Designing a nanobody against a molybdopterin synthase sulfur carrier subunit

Target, the bacterial molybdopterin synthase sulfur carrier subunit: MKQIKMLYFAKLKEETGVDSETVSTSAHTAANLYDELRDRYLFSLDSSVTQVAINEEFATMNTELTDGDQVVFIPPVAGG

Starting nanobody binder, numbered sequentially: EVQLVESGGGLVQAGGSLRLSCVASGITIRNDVLAWYRQPPGNERDWVATIVSRSLRYADSVKGRFTVSRDNAKNTLYLQMNSLEPEDTATYYCWDVKYDIWGQGTLVTVSS

Predicted complex (target, then binder):
């Protein structure tokens, strides 16, 4: 199990109801973690339209997670 | 009061350059996720660029022409726009993703 620090912004903050949390997860990649959280919080957006940053750098959804990582998912703005 | 205020827009000929500023007050933008969006007349807002710390991502349509920078001492986000074309005409907005706040926008008009 890895401890991942999640920061939630914009739509994802609304959907989780929190700014941040520490998640204990066995997810291997950012995409796996997103899908786990999507199932937990019922996120409306699919991982394919969401960008990810890990430890303050842009990454991809295929990036492997390391214990202690800080993860931010950045949802798109539609028609705004 | 928390505000983002864009400035630096105006009328410019194709091939020209402009530098836009987004000044934050009431919050500190250091370490924030920040983005530039633009809204062409009669269209939806389109993503232009995002900065996370010092990591940058740009829309394909502006790569090589636009550069984002952040000056933490001035609490300001910049958009340097070079080689401007008429399709770059839009109102440009900055967005602080962390606090989910937008500026009022600054109009850029690129004439042919």
């Amino acid at each position: 199990m890895k401890q991942i620090k999640m920061l939630y912004f914009a739509k994802l903050k609304e959907e989780t109801g929190v700014d941040s949390e520490t998640v204990s997860t066995s997810a291997h990649t950012a995409a796996n973690l997103y899908d786990e959280l999507r199932d937990r919080y019922l996120f409306s957006l699919d991982s394919s339209v969401t960008q990810v940053a890990i430890n303050e750098e842009f990454a991809t959804m295929n990036t492997e997670l390391t214990d202690g990582d800080q993860v931010v998912f950045i949802p798109p703005v539609a028609g705004g | 009061e928390v505000q983002l205020v864009e400035s630096g827009g105006g009328l410019v000929q194709a091939g020209g350059s402009l530098r836009l500023s987004c000044v934050a007050s009431g919050i500190t933008i250091r370490n924030d996720v920040l983005a530039w969006y633009r809204q062409p007349p009669g269209n939806e807002r389109d993503w232009v660029a995002t900065i996370v710390s010092r990591s940058l991502r740009y829309a394909d349509s502006v790569k090589g022409r636009f550069t984002v920078s952040r000056d933490n001492a001035k609490n300001t986000l910049y958009l340097q726009m070079n080689s401007l074309e008429p399709e770059d005409t839009a109102t440009y907005y900055c967005w602080d993703v962390k606090y989910d706040i937008w500026g009022q926008g600054t109009l850029v008009t690129v004439s042919s």

All structures and binding outcomes here are computed predictions, and none has been measured.

Candidate 1. Q: The binder's V33 in CDR1 packs against target F9 and I74, and its T50 in CDR2 against target F58. Do V33->I and T50->I make the predicted association less stable? A: Yes, it becomes less stable, so the starting design stays. I33 keeps F9 but loses I74, which I50 now touches alongside F58. Two enlarged side chains may be competing for room, though neither swap is tested alone.

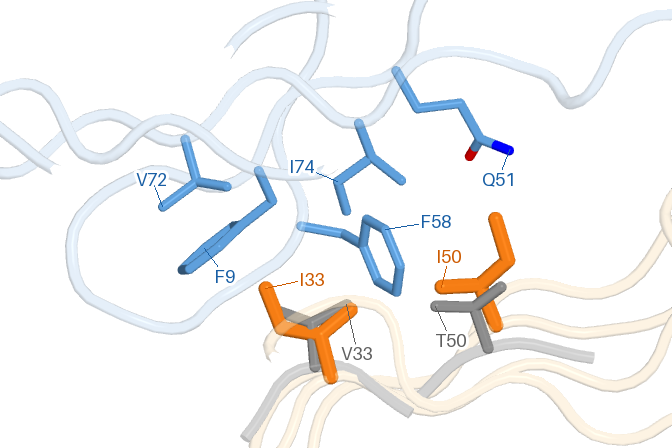
V33->I and T50->I near target F9, F58 and I74, with old side chains gray, new ones orange and target residues blue. Here and below, any dashes link polar atoms that lie close in one sampled model; the text counts only contacts that most of the models share.

Candidate 2. Q: The binder's V97 in CDR3 rests on target F9. How is predicted binding affected by V97->I? A: Negatively, and the swap is dropped. I97 keeps F9 and reaches target I74, but binder V33 loses F9. The extra carbon may displace a neighbor from this hydrophobic patch.

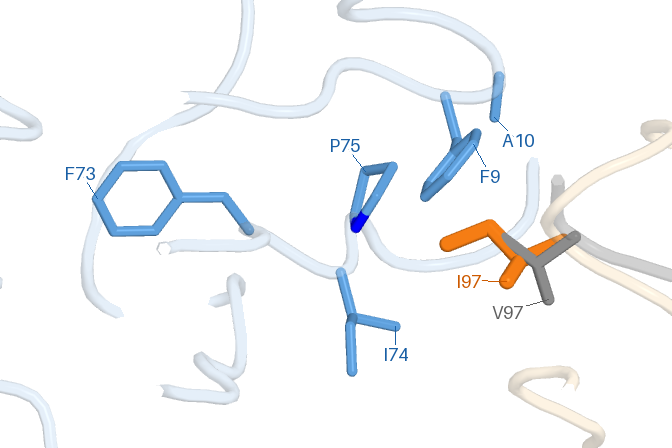
V97->I near target F9 and I74.

Candidate 3. Q: The binder's R57 in CDR2 lies against target F58 and hydrogen-bonds to the backbone of target A59. Gain, loss or no change in predicted binding from R57->N? A: Gain, making this the best design so far. N57 keeps F58 and trades the A59 bond for one to target Q51, which binder framework residue W47 now also touches. The shorter, neutral side chain probably fits better beside Q51.

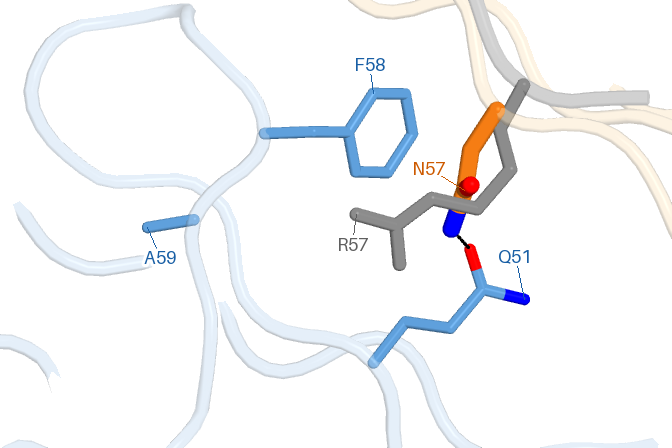
R57->N near target Q51, F58 and A59.

Candidate 4. Q: Binder V33 touches target F9 and I74, binder N57 engages target Q51 and F58, and binder D100 in CDR3 sits near the like-charged target E14. Is predicted binding lower or higher after V33->A, N57->F and D100->L? A: Much lower, and the swaps are discarded. The binder cannot be placed with confidence, so there are no new contacts to interpret. Alanine may leave a gap and phenylalanine may crowd Q51, but their effects cannot be separated.

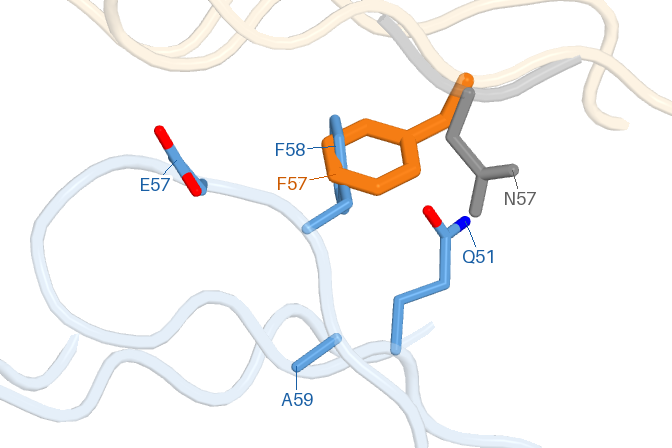
N57->F, laid onto the earlier design's pose, near target Q51 and F58.

Candidate 5. Q: In the binder's CDR2, T50 packs against target F58, I51 only grazes it, and S53 meets target E56. Do T50->I, I51->G and S53->G make the predicted association less stable? A: Yes, far less stable, and none is kept. No reliable binding position emerges. Two glycines could loosen the loop, and residue 51 usually supports a nanobody's core, so its small interface role need not make it dispensable.

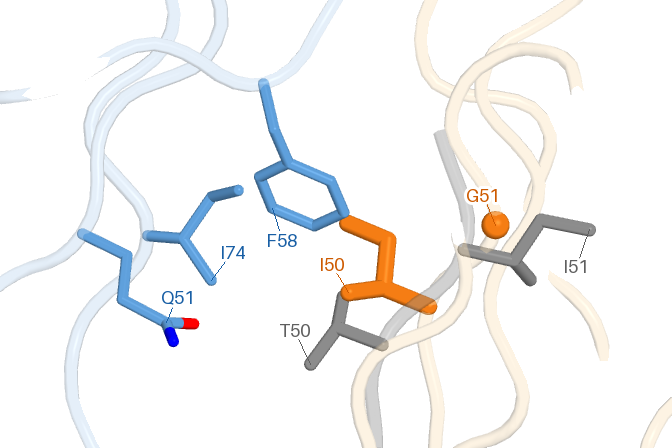
T50->I and I51->G near target Q51, F58 and I74.

Candidate 6. Q: Binder T50 and N57 both contact target F58, N57 also bonds to target Q51, and binder L56 in CDR2 just brushes F58. How is predicted binding affected by T50->G, L56->I and N57->S? A: Very negatively, so the set is rejected. G50 and I56 hardly reach F58, while S57 keeps it but lacks the Q51 bond. Binder W47 gains F58, and binder W95 and V97 gain target I74. However, binder Y37 loses its backbone bond to target V77, and binder V52 and S53 lose target A53 and E56, respectively. The interface seems to shift around the smaller side chains.

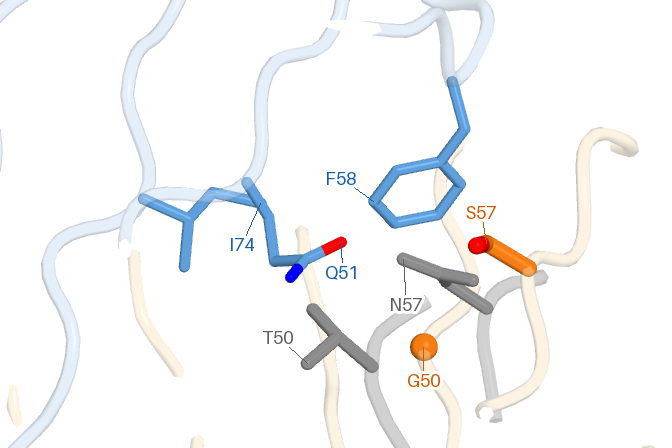
N57->S and T50->G near target Q51, F58 and I74.

Candidate 7. Q: Binder S53 touches target E56, and binder N57 contacts target Q51 and F58. Gain, loss or no change in predicted binding from S53->K and N57->Y? A: A large loss, and neither is kept. The modelled placement is too uncertain to show contacts. Lysine could in principle pair with E56, but either of these larger side chains may lack room.

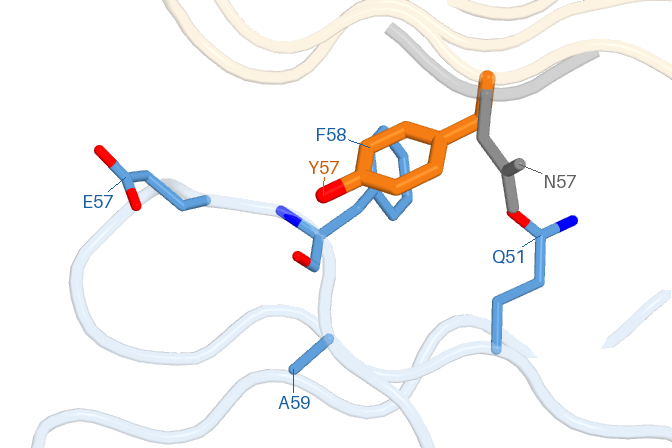
N57->Y, laid onto the earlier design's pose, near target Q51 and F58.

Candidate 8. Q: The binder's D100 holds a negative charge close to target E14. Is predicted binding lower or higher after D100->E? A: Much lower, so D100 stays. E100 remains near E14 and touches target A10, which binder W95 in CDR3 no longer does. These modest contact changes do not explain so large a drop.

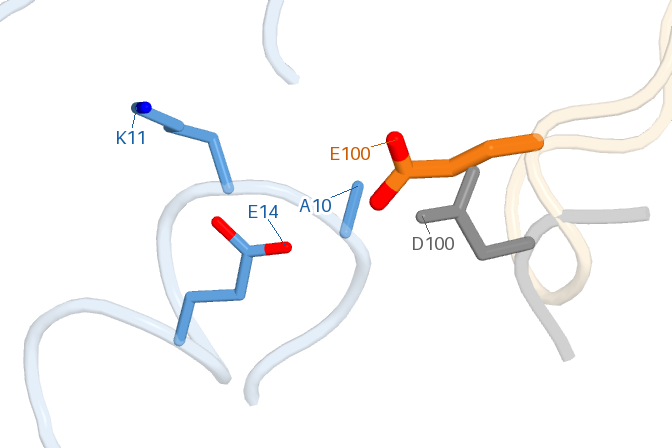
D100->E near target A10 and E14.

Candidate 9. Q: Binder V33 sits on target F9 and I74, binder V52 in CDR2 on target A53, E56 and F58, and binder L56 at the fringe of F58. Do V33->I, V52->I and L56->I make the predicted association less stable? A: No, it becomes more stable, and all three enter the best design so far. Each residue keeps the same partners. Slightly larger side chains at 33 and 52 may fill the space more snugly, but no single swap can take the credit.

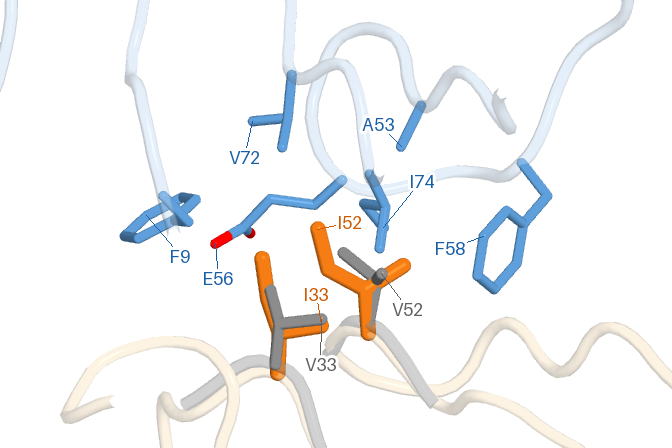
V52->I and V33->I near target F9, A53, E56, F58 and I74.

Candidate 10. Q: Binder V97 packs against target F9. How is predicted binding affected by V97->Y? A: Negatively, so valine remains. Y97 touches target F9, A10, F73, I74 and P75 and hydrogen-bonds to the F73 backbone. Binder D100 gains A10, but binder W95 loses it and binder S53 loses target E56. As with isoleucine here, added bulk seems to make contacts at the expense of other binder residues.

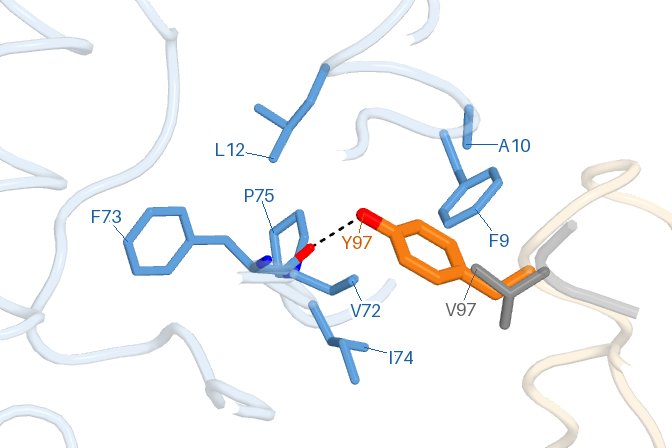
V97->Y near target F9, A10, F73, I74 and P75.

Candidate 11. Q: Binder I52 covers target A53, E56 and F58, binder S53 touches E56, and binder I56 skims F58. Gain, loss or no change in predicted binding from I52->V, S53->G and I56->P? A: A large loss, and the swaps are set aside. V52 keeps its partners, P56 stays peripheral and binder V97 gains target I74, but G53 scarcely reaches E56. Glycine adds flexibility and proline restricts the backbone, so either could unsettle CDR2.

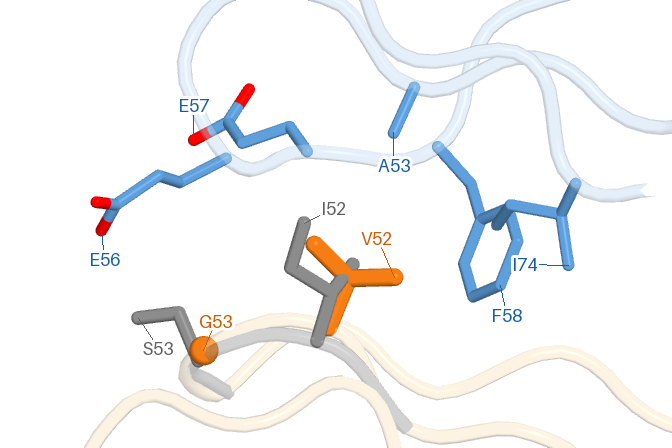
I52->V and S53->G near target A53, E56 and F58.

Candidate 12. Q: Binder I52 contacts target A53, E56 and F58, binder S53 contacts E56, and binder N57 contacts target Q51 and F58. Is predicted binding lower or higher after I52->V, S53->V and N57->Q? A: Lower, so the best design so far stands. All three keep their partners, including the Q51 hydrogen bond, and binder D100 gains target A10. The contacts leave the decline unexplained.

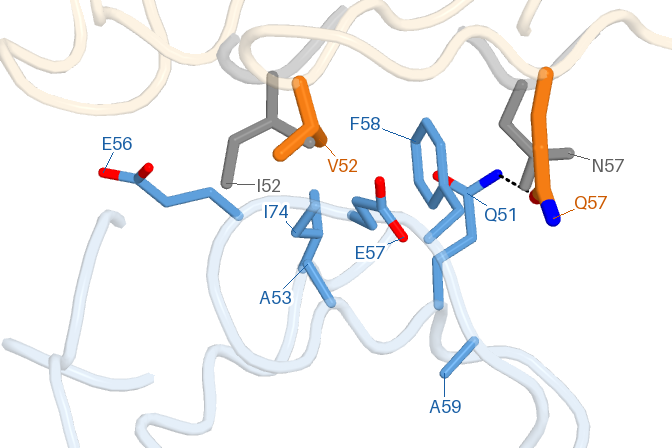
I52->V and N57->Q near target Q51, A53, E56 and F58.

Candidate 13. Q: Binder I33 nestles against target F9 and I74. Does I33->F make the predicted association less stable? A: Yes, far less stable, and isoleucine stays. F33 keeps both partners and adds target V72. A rigid aromatic ring is probably too bulky for a spot that accepts valine or isoleucine.

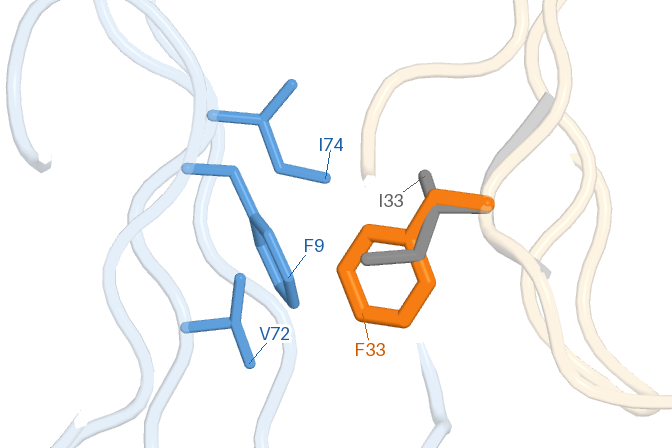
I33->F near target F9, V72 and I74.

Candidate 14. Q: Binder T50 lies against target F58, while binder S55 in CDR2 touches target E57 and hydrogen-bonds to the F58 backbone. How is predicted binding affected by T50->L and S55->L? A: Very negatively, and both are dropped. The model finds no dependable arrangement of the pair. Replacing two small hydroxyl-bearing residues with leucines plausibly crowds the F58 region and removes polar bonding.

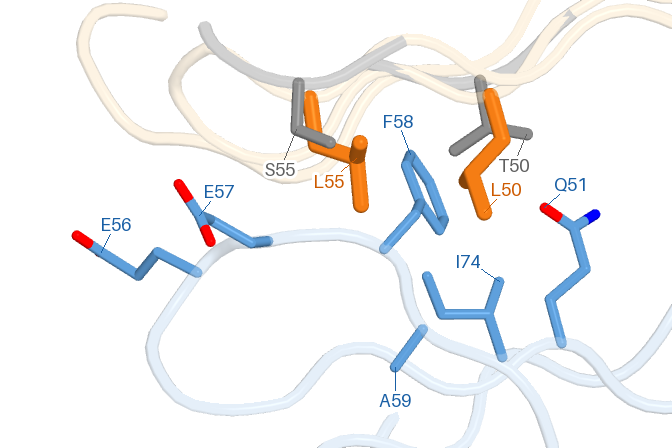
S55->L and T50->L, laid onto the earlier design's pose, near target E57 and F58.

Candidate 15. Q: In the binder's CDR3, K98 packs against target F9 and D100 sits near target E14. Gain, loss or no change in predicted binding from K98->N and D100->E? A: Gain, and both join the best design so far. N98 keeps F9, and E100 takes over target A10 from binder W95 while remaining near E14. Binder T50 gains a hydrogen bond to target Q51, which may help. D100->E alone did badly in an earlier design, so its effect appears to depend on residue 98 or the intervening swaps.

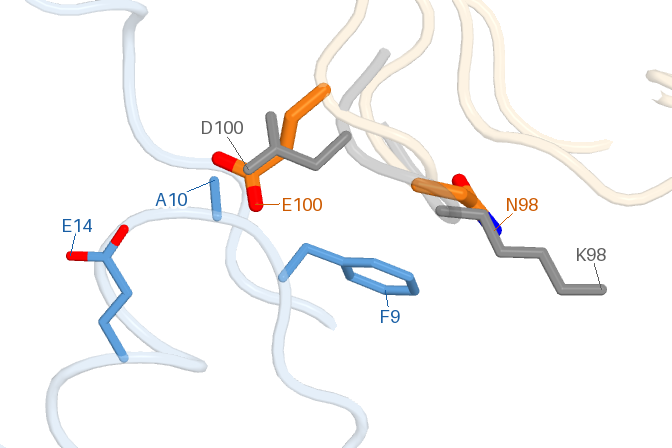
D100->E and K98->N near target F9, A10 and E14.

Candidate 16. Q: Binder N57 hydrogen-bonds to target Q51 and touches target F58. Is predicted binding lower or higher after N57->L? A: Neither; it is essentially the same, and N57 is retained. L57 packs against both residues without the bond. Leucine is close to asparagine in size, suggesting that fit matters more here than that hydrogen bond.

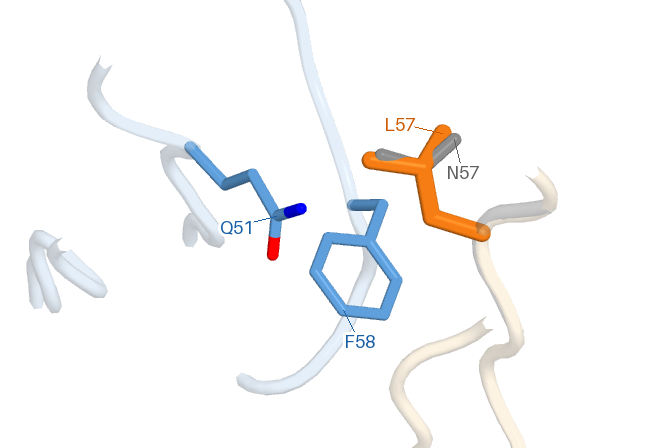
N57->L near target Q51 and F58.

Candidate 17. Q: Binder I33 meets target F9 and I74, binder S53 meets target E56, and binder N57 meets target Q51 and F58. Do I33->V, S53->G and N57->R make the predicted association less stable? A: Yes, far less stable, and none is carried forward. V33 loses I74, G53 nearly leaves E56, and R57 keeps only F58. The hydrogen bonds from binder Y37 to target V77 and from binder T50 to Q51 also disappear. Small losses across the interface probably add up.

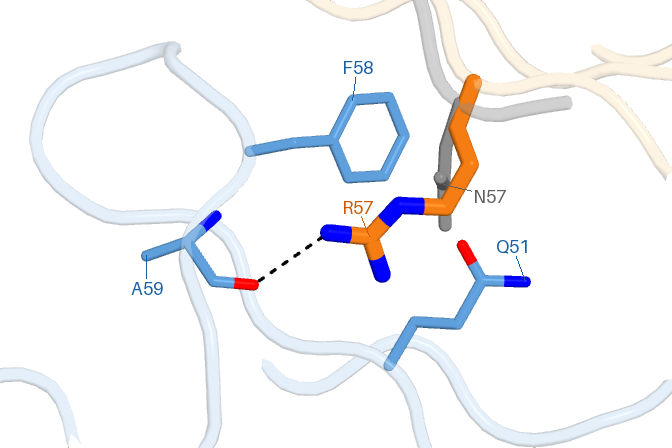
N57->R near target Q51, F58 and A59.

Candidate 18. Q: Binder T50 now hydrogen-bonds to target Q51 and packs against target F58 and I74. How is predicted binding affected by T50->N? A: Very negatively, so threonine stays. N50 keeps the bond and F58 but loses I74. Threonine's compact pairing of a hydroxyl and a methyl group probably suits this mixed polar and hydrophobic spot better than an amide.

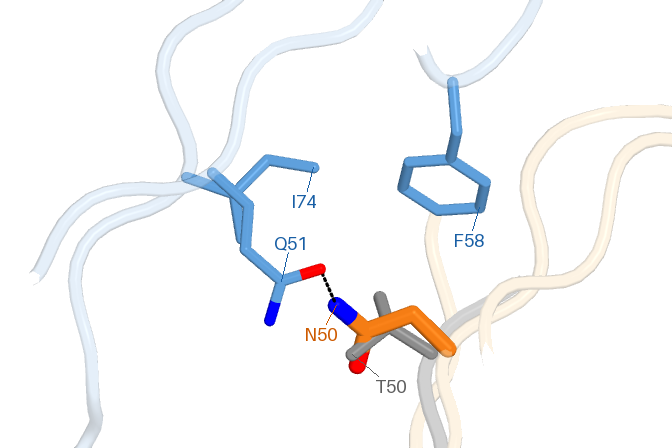
T50->N near target Q51, F58 and I74.

The best design overall is candidate 15, which carries V33->I, V52->I, L56->I, R57->N, K98->N and D100->E. It has a confidently modelled interface and is predicted to bind far better than the starting design.

Final sequence: EVQLVESGGGLVQAGGSLRLSCVASGITIRNDILAWYRQPPGNERDWVATIISRSINYADSVKGRFTVSRDNAKNTLYLQMNSLEPEDTATYYCWDVNYEIWGQGTLVTVSS

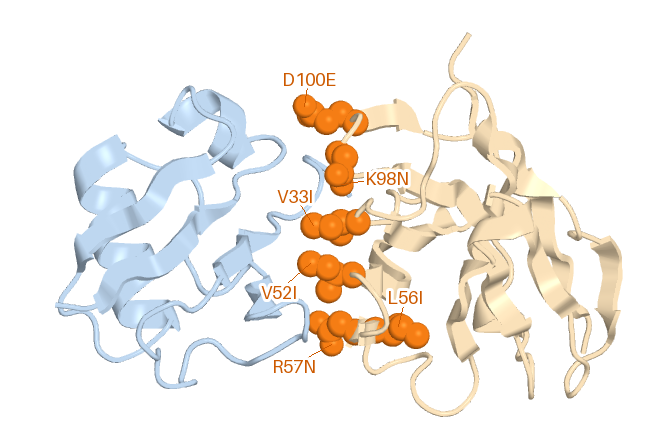
The whole final complex, with the target pale blue, the binder pale orange and side chains that differ from the start as orange spheres.

The predictions favor modest, closely fitting side chains on this target. Its F9 and I74 patch suits a branched aliphatic residue at binder position 33 and valine at 97. Phenylalanine at 33, or isoleucine or tyrosine at 97, adds contacts yet weakens predicted binding.

Around target Q51, A53 and E56 to F58, the predictions favor binder threonine at 50, isoleucine at 52, serines at 53 and 55, and a medium-sized asparagine or leucine at 57. Every candidate that replaces T50 fares worse, as does every one with glycine or proline introduced into CDR2 or an aromatic at 57, although most of these carry several swaps.

The binder's Y37, W95 and W102 hold target V77, and its W47 rests on target Q51. None of these is varied, so keeping them is the cautious choice. Binder N98 and E100, beside target F9 and A10, are favored only as a tested pair. Above all, the predictions favor avoiding extra bulk that disturbs existing contacts.